Minibinder design against the ATP synthase F1 delta subunit

A helical tyrosine with arginines nearby is the most distinctive residue of this site on ATP synthase F1 subunit delta from Anthocerotibacteraceae. All structures and binding effects here are computed predictions, with no experimental measurements behind them.

Target sequence: MQDSKLAQRVAQRYAEALIDLGRQENSLDRFGADLDLVEAVLTRNRSFRDLLASPVIKILPKKAVLQQAFGADLHPFTMNFINLLVDRRRSMFLVEVCQAFRRLLLDLKKTALAEVTSAVALTPAQEAQLKARLIILTKSTDIQLQTRIDPELLGGLVVKFGDQIIDVSLRGQLRRLALQLSLAT

Starting 66-residue minibinder: LKLLLQPDSFDEFLRQNPHVYNMIMNGEGEDDDEEGEYSPETLAFLERHGSPFLRVDAELDAEEAQ

Modelled complex:
Amino acid sequence: MQDSKLAQRVAQRYAEALIDLGRQENSLDRFGADLDLVEAVLTRNRSFRDLLASPVIKILPKKAVLQQAFGADLHPFTMNFINLLVDRRRSMFLVEVCQAFRRLLLDLKKTALAEVTSAVALTPAQEAQLKARLIILTKSTDIQLQTRIDPELLGGLVVKFGDQIIDVSLRGQLRRLALQLSLAT
Amino acid sequence: LKLLLQPDSFDEFLRQNPHVYNMIMNGEGEDDDEEGEYSPETLAFLERHGSPFLRVDAELDAEEAQ
Repeated sequence: MQDSKLAQRVAQRYAEALIDLGRQENSLDRFGADLDLVEAVLTRNRSFRDLLASPVIKILPKKAVLQQAFGADLHPFTMNFINLLVDRRRSMFLVEVCQAFRRLLLDLKKTALAEVTSAVALTPAQEAQLKARLIILTKSTDIQLQTRIDPELLGGLVVKFGDQIIDVSLRGQLRRLALQLSLAT
Repeated sequence: LKLLLQPDSFDEFLRQNPHVYNMIMNGEGEDDDEEGEYSPETLAFLERHGSPFLRVDAELDAEEAQ
């Protein structure tokens, strides 16, 4: 009964409740940082994940391990939440909860990171226009721009967000044209 | 905590924390006669900070009963 669809459904419900608590206590960013740390540890340690998933290990040892591993570093509410999962025998879903919370937090903030490379520095007006266009394109509430200058672009922009690249530079247009000419032969 | 950020470090973590290791290996604990209940610490948390977790737990418990 521990398939990936069940884990994702369970994790989604807990992550939604934790979002509600984080909004209520104005601690969303802290909870996000805490759960990113928990995920980092658990994804690097299969033995730890196996311990949390074991039906034969009692609740108190599981809590003791979690307290020793994270107790000094997490917000008390994050730690209380993890203990709740252990109490309910759902600690095997902890990684999925961390992942669901990150997705919900990013969606709630609708903030995307965009790396912008241009041949010359963008003016503040150009940055504002680019940001506005990227907000519409990505359906984001906010965009964080990281700009850099590459004179070899010859002109225009290369924008990278996530795994997507939008290359409207003159260098890119020339490269695409050169490729088309090569394939025509 | 810094140790656990290294890959496959959990066994060494347990060696550095023998009291926790012994609790695991010896089956020590106080949860022998309860199942699906909240500890006193968790109950205090729920009373002060919200019933959304209670609703989630109730919904999931009902689904598991099927």

Every swap is in the binder. Each trial starts from the best design so far, and its swaps are kept only if they improve on it.

In trial 1, L60G lowers predicted affinity. Binder Leu60, in helix 4, rests against target Val10, Arg13, Tyr14 and Arg90, whereas glycine only grazes Arg90. Losing that nonpolar cover probably costs, and glycine may also loosen the helix.

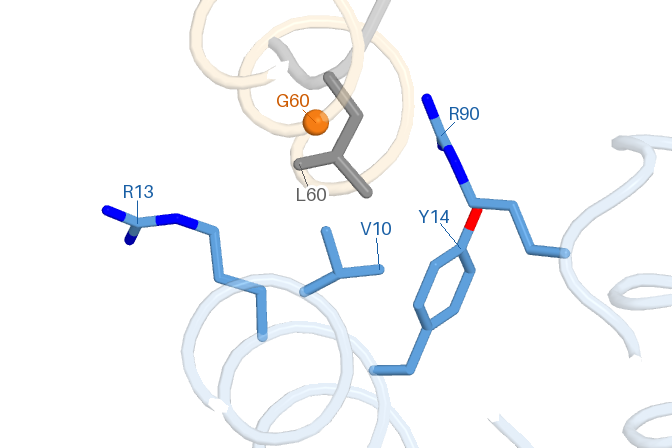
L60G beside target Val10, Arg13, Tyr14 and Arg90, with the old side chain gray, the new one orange and target residues blue. Dashes in these pictures mark polar contacts in a single prediction; only those that persist from model to model count as bonds in the text.

In trial 2, N17P/M23F is predicted to reduce affinity. Proline in the binder's loop cannot keep Asn17's hydrogen bond to target Gln68. In helix 2, phenylalanine retains Met23's contacts with target Leu60 and Pro61 but misses Ala64. Either loss could be responsible.

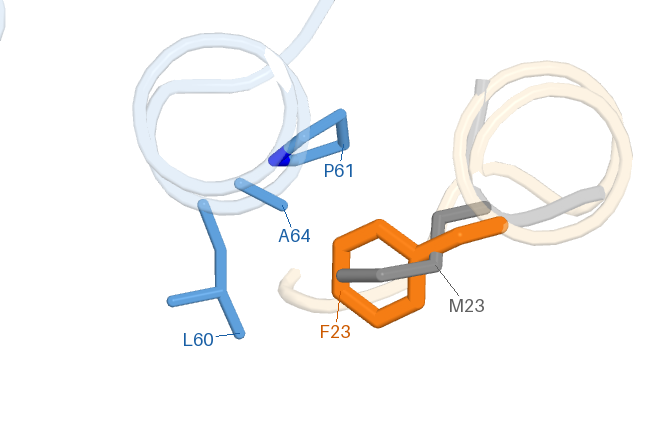
M23F with target Leu60, Pro61 and Ala64.

With L5F/H49Y in trial 3, affinity will probably stay put. Binder Phe5 trades target Leu37 for Ala40 while staying on Val41. Binder Tyr49, in helix 3, loses histidine's hydrogen bond to target Glu25 but lies against that residue, Leu21 and Phe77. Gains and losses may balance.

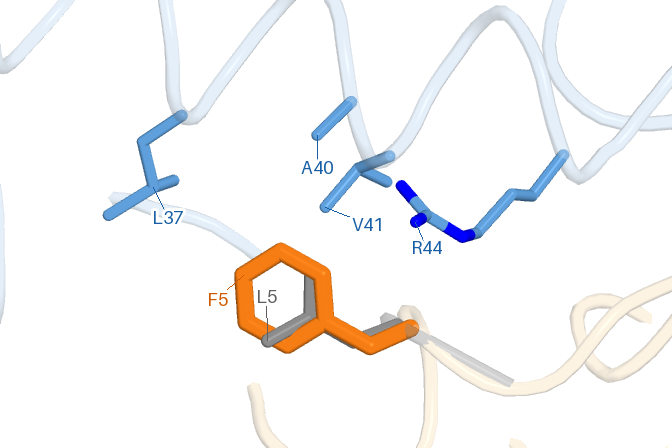
L5F with target Leu37, Ala40, Val41 and Arg44.

In trial 4, E28P keeps predicted affinity at baseline. Binder Glu28, in the long central loop, only brushes the target. Proline reaches target Leu60, but packing slips at binder Val20, Met23 and Tyr38, perhaps cancelling the gain.

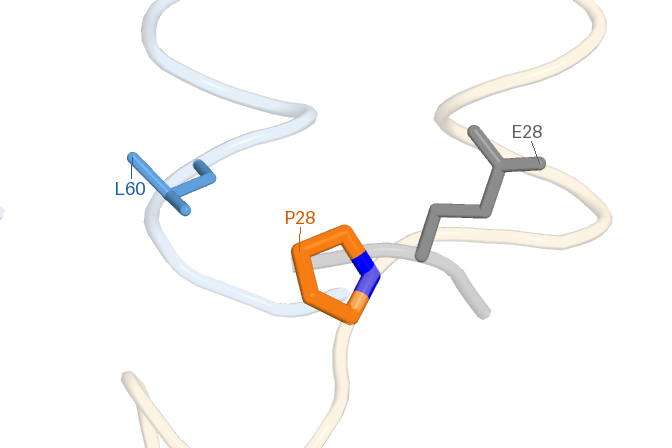
E28P with target Leu60.

In trial 5, P52Q is computed to enhance affinity and is kept. Both side chains touch target Ala17 from the start of binder helix 4, while binder His49 gains a backbone hydrogen bond to target Gln24. Removing proline's rigid ring may let this turn settle better.

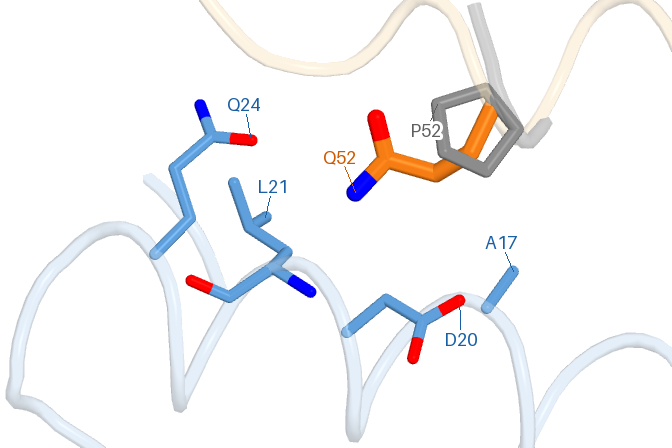
P52Q with target Ala17, Asp20, Leu21 and Gln24.

With L5F alone in trial 6, affinity is expected to hold steady. The ring again exchanges target Leu37 for Ala40, keeping Val41 and the backbone hydrogen bond to Arg44. This nonpolar patch seems to accept either side chain.

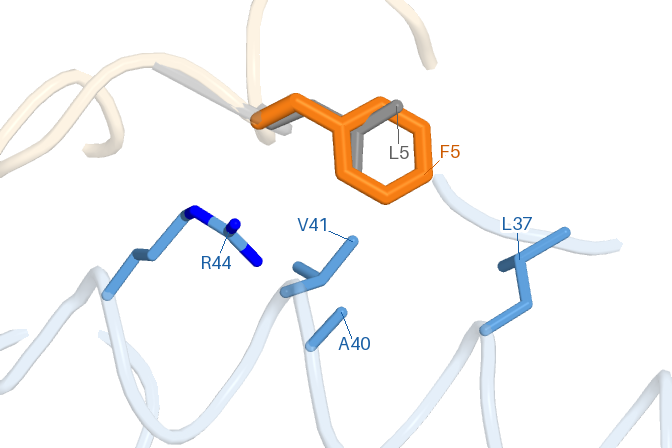
L5F with target Leu37, Ala40, Val41 and Arg44.

In trial 7, L1I/T42Y sharply lowers predicted affinity. Binder Ile1 keeps leucine's contacts and adds target Val41. In helix 3, Tyr42 still hydrogen-bonds to target Asp87 but leaves Leu84 for Asn80 and Asn83, and the binder's central loop loses backbone hydrogen bonds to target Lys58 and Arg88. The bulky tyrosine may displace the loop, though neither swap is tested alone.

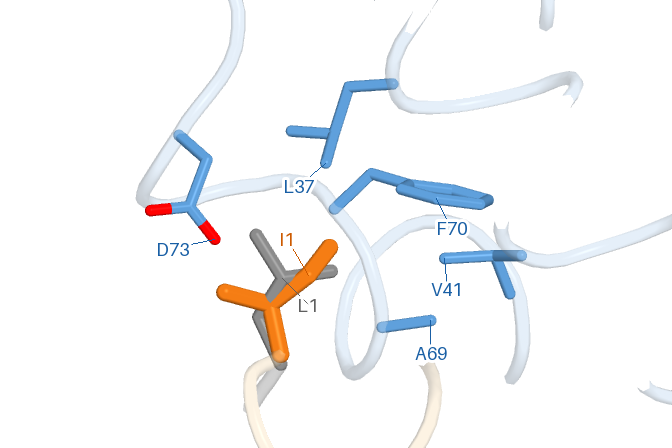
L1I with target Leu37, Val41, Ala69, Phe70 and Asp73.

In trial 8, F45W/G50A is an affinity-enhancing change in the model, and both swaps are kept. In binder helix 3, tryptophan retains phenylalanine's contacts with target Leu21, Phe77 and Asn80 and extends to Phe81. Binder Ala50 reaches target Leu21, where glycine had no steady contact. Both add nonpolar surface to a hydrophobic patch, and either could supply the gain.

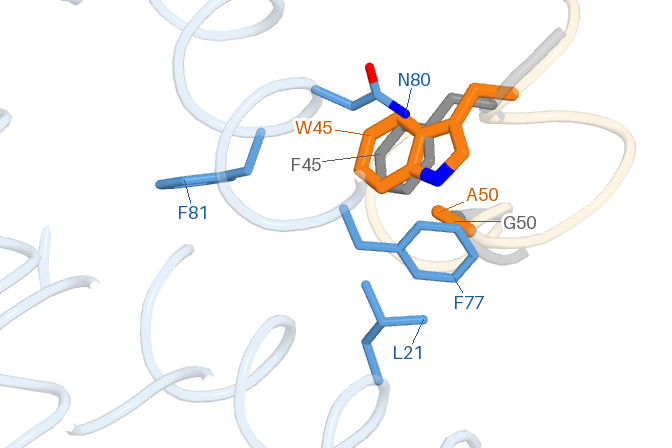
F45W/G50A with target Leu21, Phe77, Asn80 and Phe81.

With H49D/Q52E in trial 9, affinity will probably stay level. Binder Asp49 keeps histidine's contacts with target Gln24 and Phe77. Binder Glu52 forms a salt bridge to target Arg13, but binder Glu63 loses its own, and the new charge sits near target Asp20. These effects may offset each other.

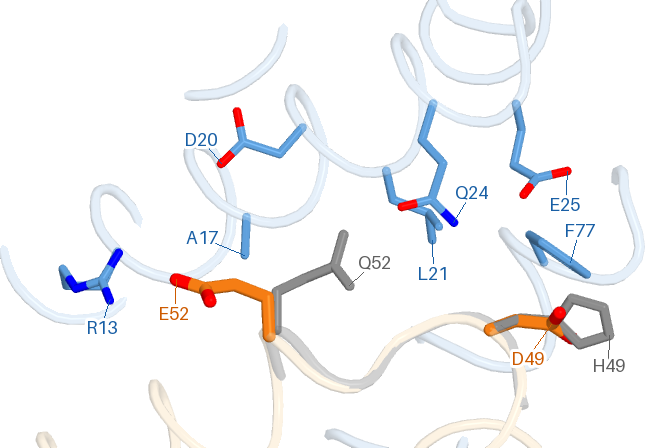
H49D/Q52E with target Arg13, Ala17, Asp20, Leu21, Gln24, Glu25 and Phe77.

In trial 10, L1M raises predicted affinity and is carried forward. Methionine at the binder's N terminus meets the same target residues as leucine: Leu37, Phe70 and Asp73. Elsewhere, binder Leu5 gains target Ala40 and binder Asp32 pairs with target Arg89. The flexible side chain may fit better, but its own contacts do not explain the gain.

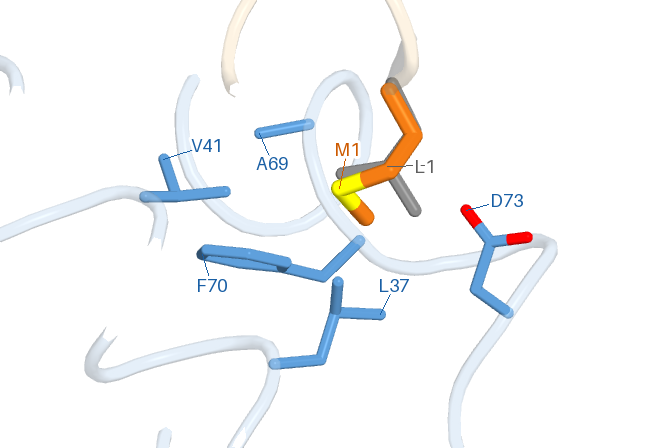
L1M with target Leu37, Val41, Ala69, Phe70 and Asp73.

In trial 11, L4N/E28K is predicted to weaken binding. Binder Leu4 sits on target Val41 and Ala69 and makes a backbone hydrogen bond to Asn45. Polar asparagine holds none of these, and binder Met1 partly loses its grip. Lys28 remains as peripheral as the glutamate, so the binder's position 4 is the likelier cause.

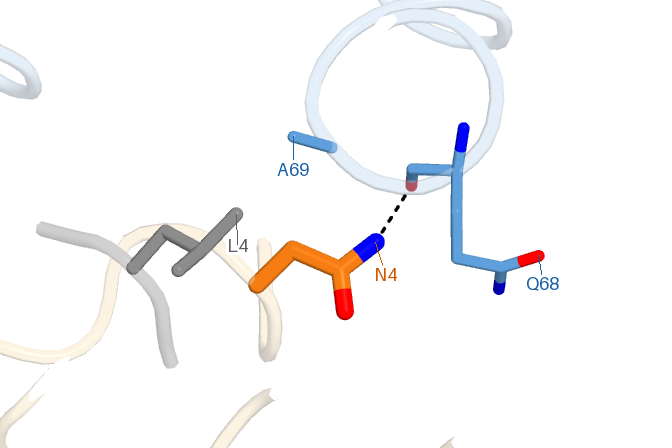
L4N with target Gln68 and Ala69, the old binder overlaid on the new pose.

With F10I in trial 12, affinity will probably fall steeply. Binder Phe10, in helix 1, spans target Asn45, Ser47, Phe48, Leu51 and Val65. Isoleucine reaches only Phe48, and binder Met1 and Leu4 lose contacts too. The broad ring appears to anchor the whole N-terminal segment.

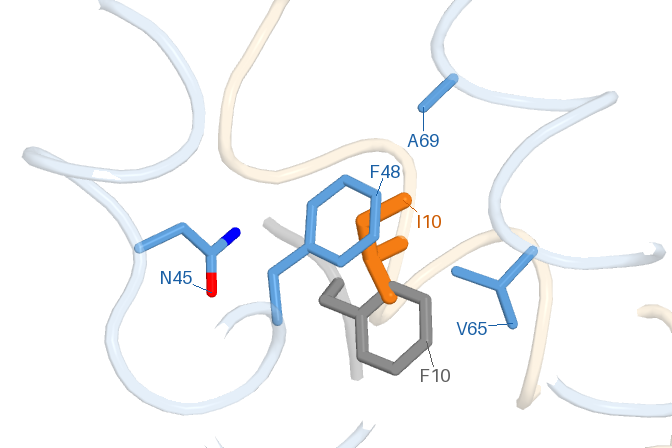
F10I with target Asn45, Phe48, Val65 and Ala69, the old binder overlaid on the new pose.

In trial 13, G29Y leaves predicted affinity about the same. Tyrosine in the central loop lies on target Lys58, Leu60 and Pro61, a surface glycine scarcely meets. Binder Asp32 and Glu63 lose salt bridges to target Arg89 and Arg9, possibly offsetting the packing.

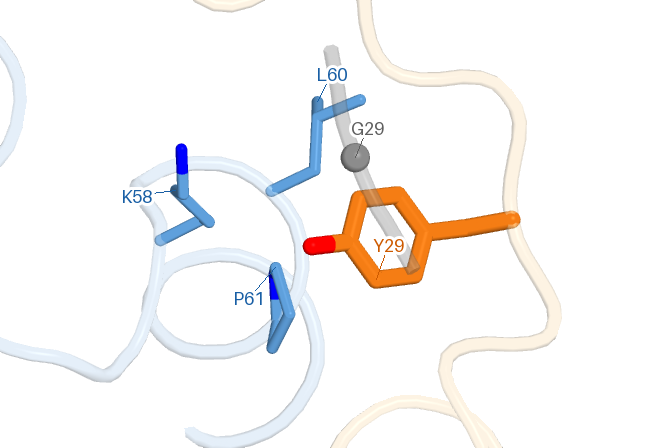
G29Y with target Lys58, Leu60 and Pro61.

In trial 14, D57L is computed to reduce affinity greatly. From helix 4, binder Asp57 hydrogen-bonds to target Tyr14 and forms salt bridges with Arg88 and Arg90. Leucine touches target Tyr14, Leu84 and Arg88 but offers neither charge nor a hydrogen-bond acceptor, which this polar cluster seems to need.

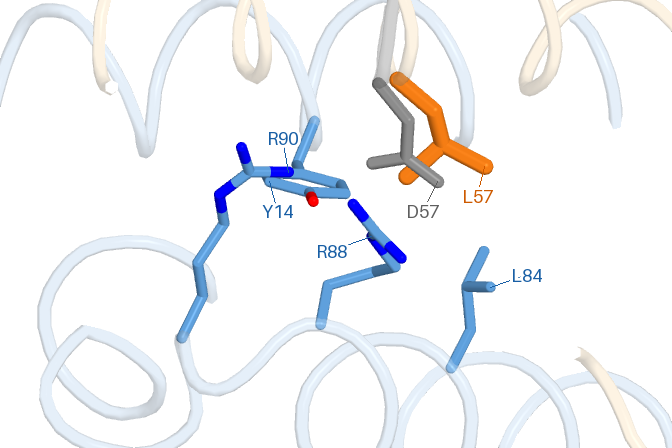
D57L with target Tyr14, Leu84, Arg88 and Arg90.

With F10V/D57E in trial 15, a large drop in affinity is expected. Binder Glu57 preserves the aspartate's hydrogen bond and salt bridges. Binder Val10 reaches only target Ser47 and Phe48, and binder Leu4 and Leu5 lose packing. The resemblance to F10I points to the missing ring, although glutamate's own effect remains unknown.

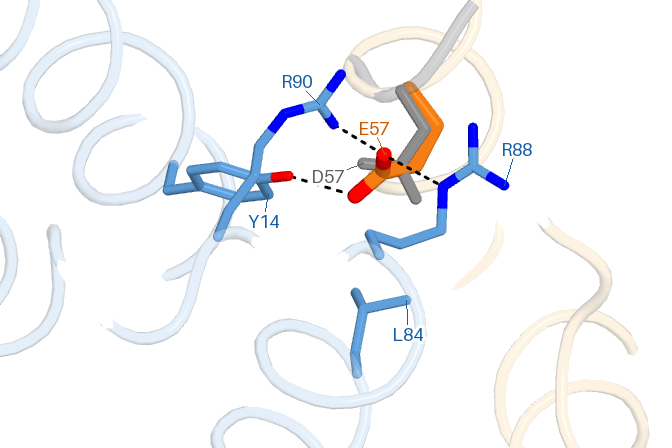
D57E with target Tyr14, Leu84, Arg88 and Arg90.

In trial 16, G27W keeps modelled affinity near baseline. Glycine in the central loop just skims target Lys58, while tryptophan covers Lys58, Leu60 and Pro61. Binder Met23 loses target Leu60, so the ring may largely replace existing packing.

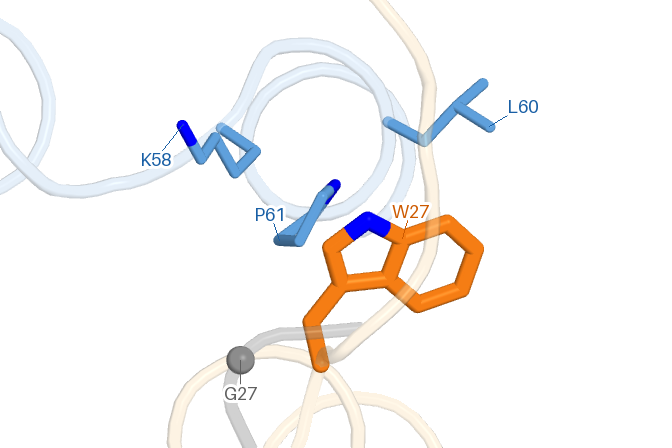
G27W with target Lys58, Leu60 and Pro61.

In trial 17, E37K/E63R is predicted to be affinity-neutral. Binder Lys37, in the central loop, trades a salt bridge with target Arg88 for a backbone hydrogen bond. Binder Arg63, in helix 4, gives up bridges to target Arg9 and Arg13 and brings like charge near Arg9. Binder Glu59 picks up target Arg13, which may partly compensate.

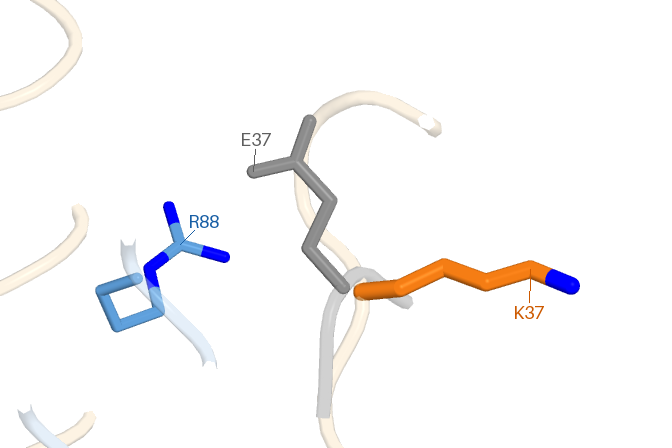
E37K with target Arg88.

The best design overall comes from trial 10 and carries L1M/F45W/G50A/P52Q. It is predicted to bind far better than the start, with a confidently modelled interface.

Final sequence: MKLLLQPDSFDEFLRQNPHVYNMIMNGEGEDDDEEGEYSPETLAWLERHASQFLRVDAELDAEEAQ

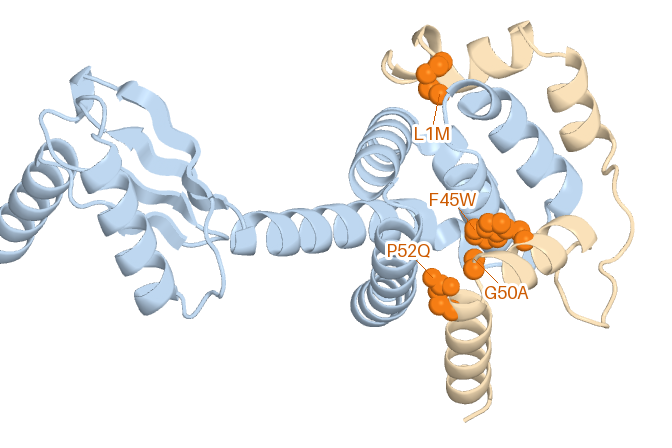
The final complex, with the target pale blue, the binder pale orange and side chains that differ from the start shown as orange spheres.

The predictions favor a binder with an aromatic ring at position 10, against target Phe48, Leu51 and Val65, and an aspartate at 57, facing target Tyr14, Arg88 and Arg90. Around these anchors they favor leucine at binder position 60, methionine at 1, glutamine over proline at 52, and the Trp45/Ala50 pair against target Leu21 and its aromatic neighbors. Binder Leu4 and Thr42 look worth keeping, as do Asn17 and Met23, though that evidence comes from paired swaps.

The predictions argue against a smaller branched side chain at binder position 10, a hydrophobic one at 57 and glycine at 60. Extra packing from binder positions 27 to 29 brings no clear benefit, and the charges at 37 and 63 appear far less important than the one at 57.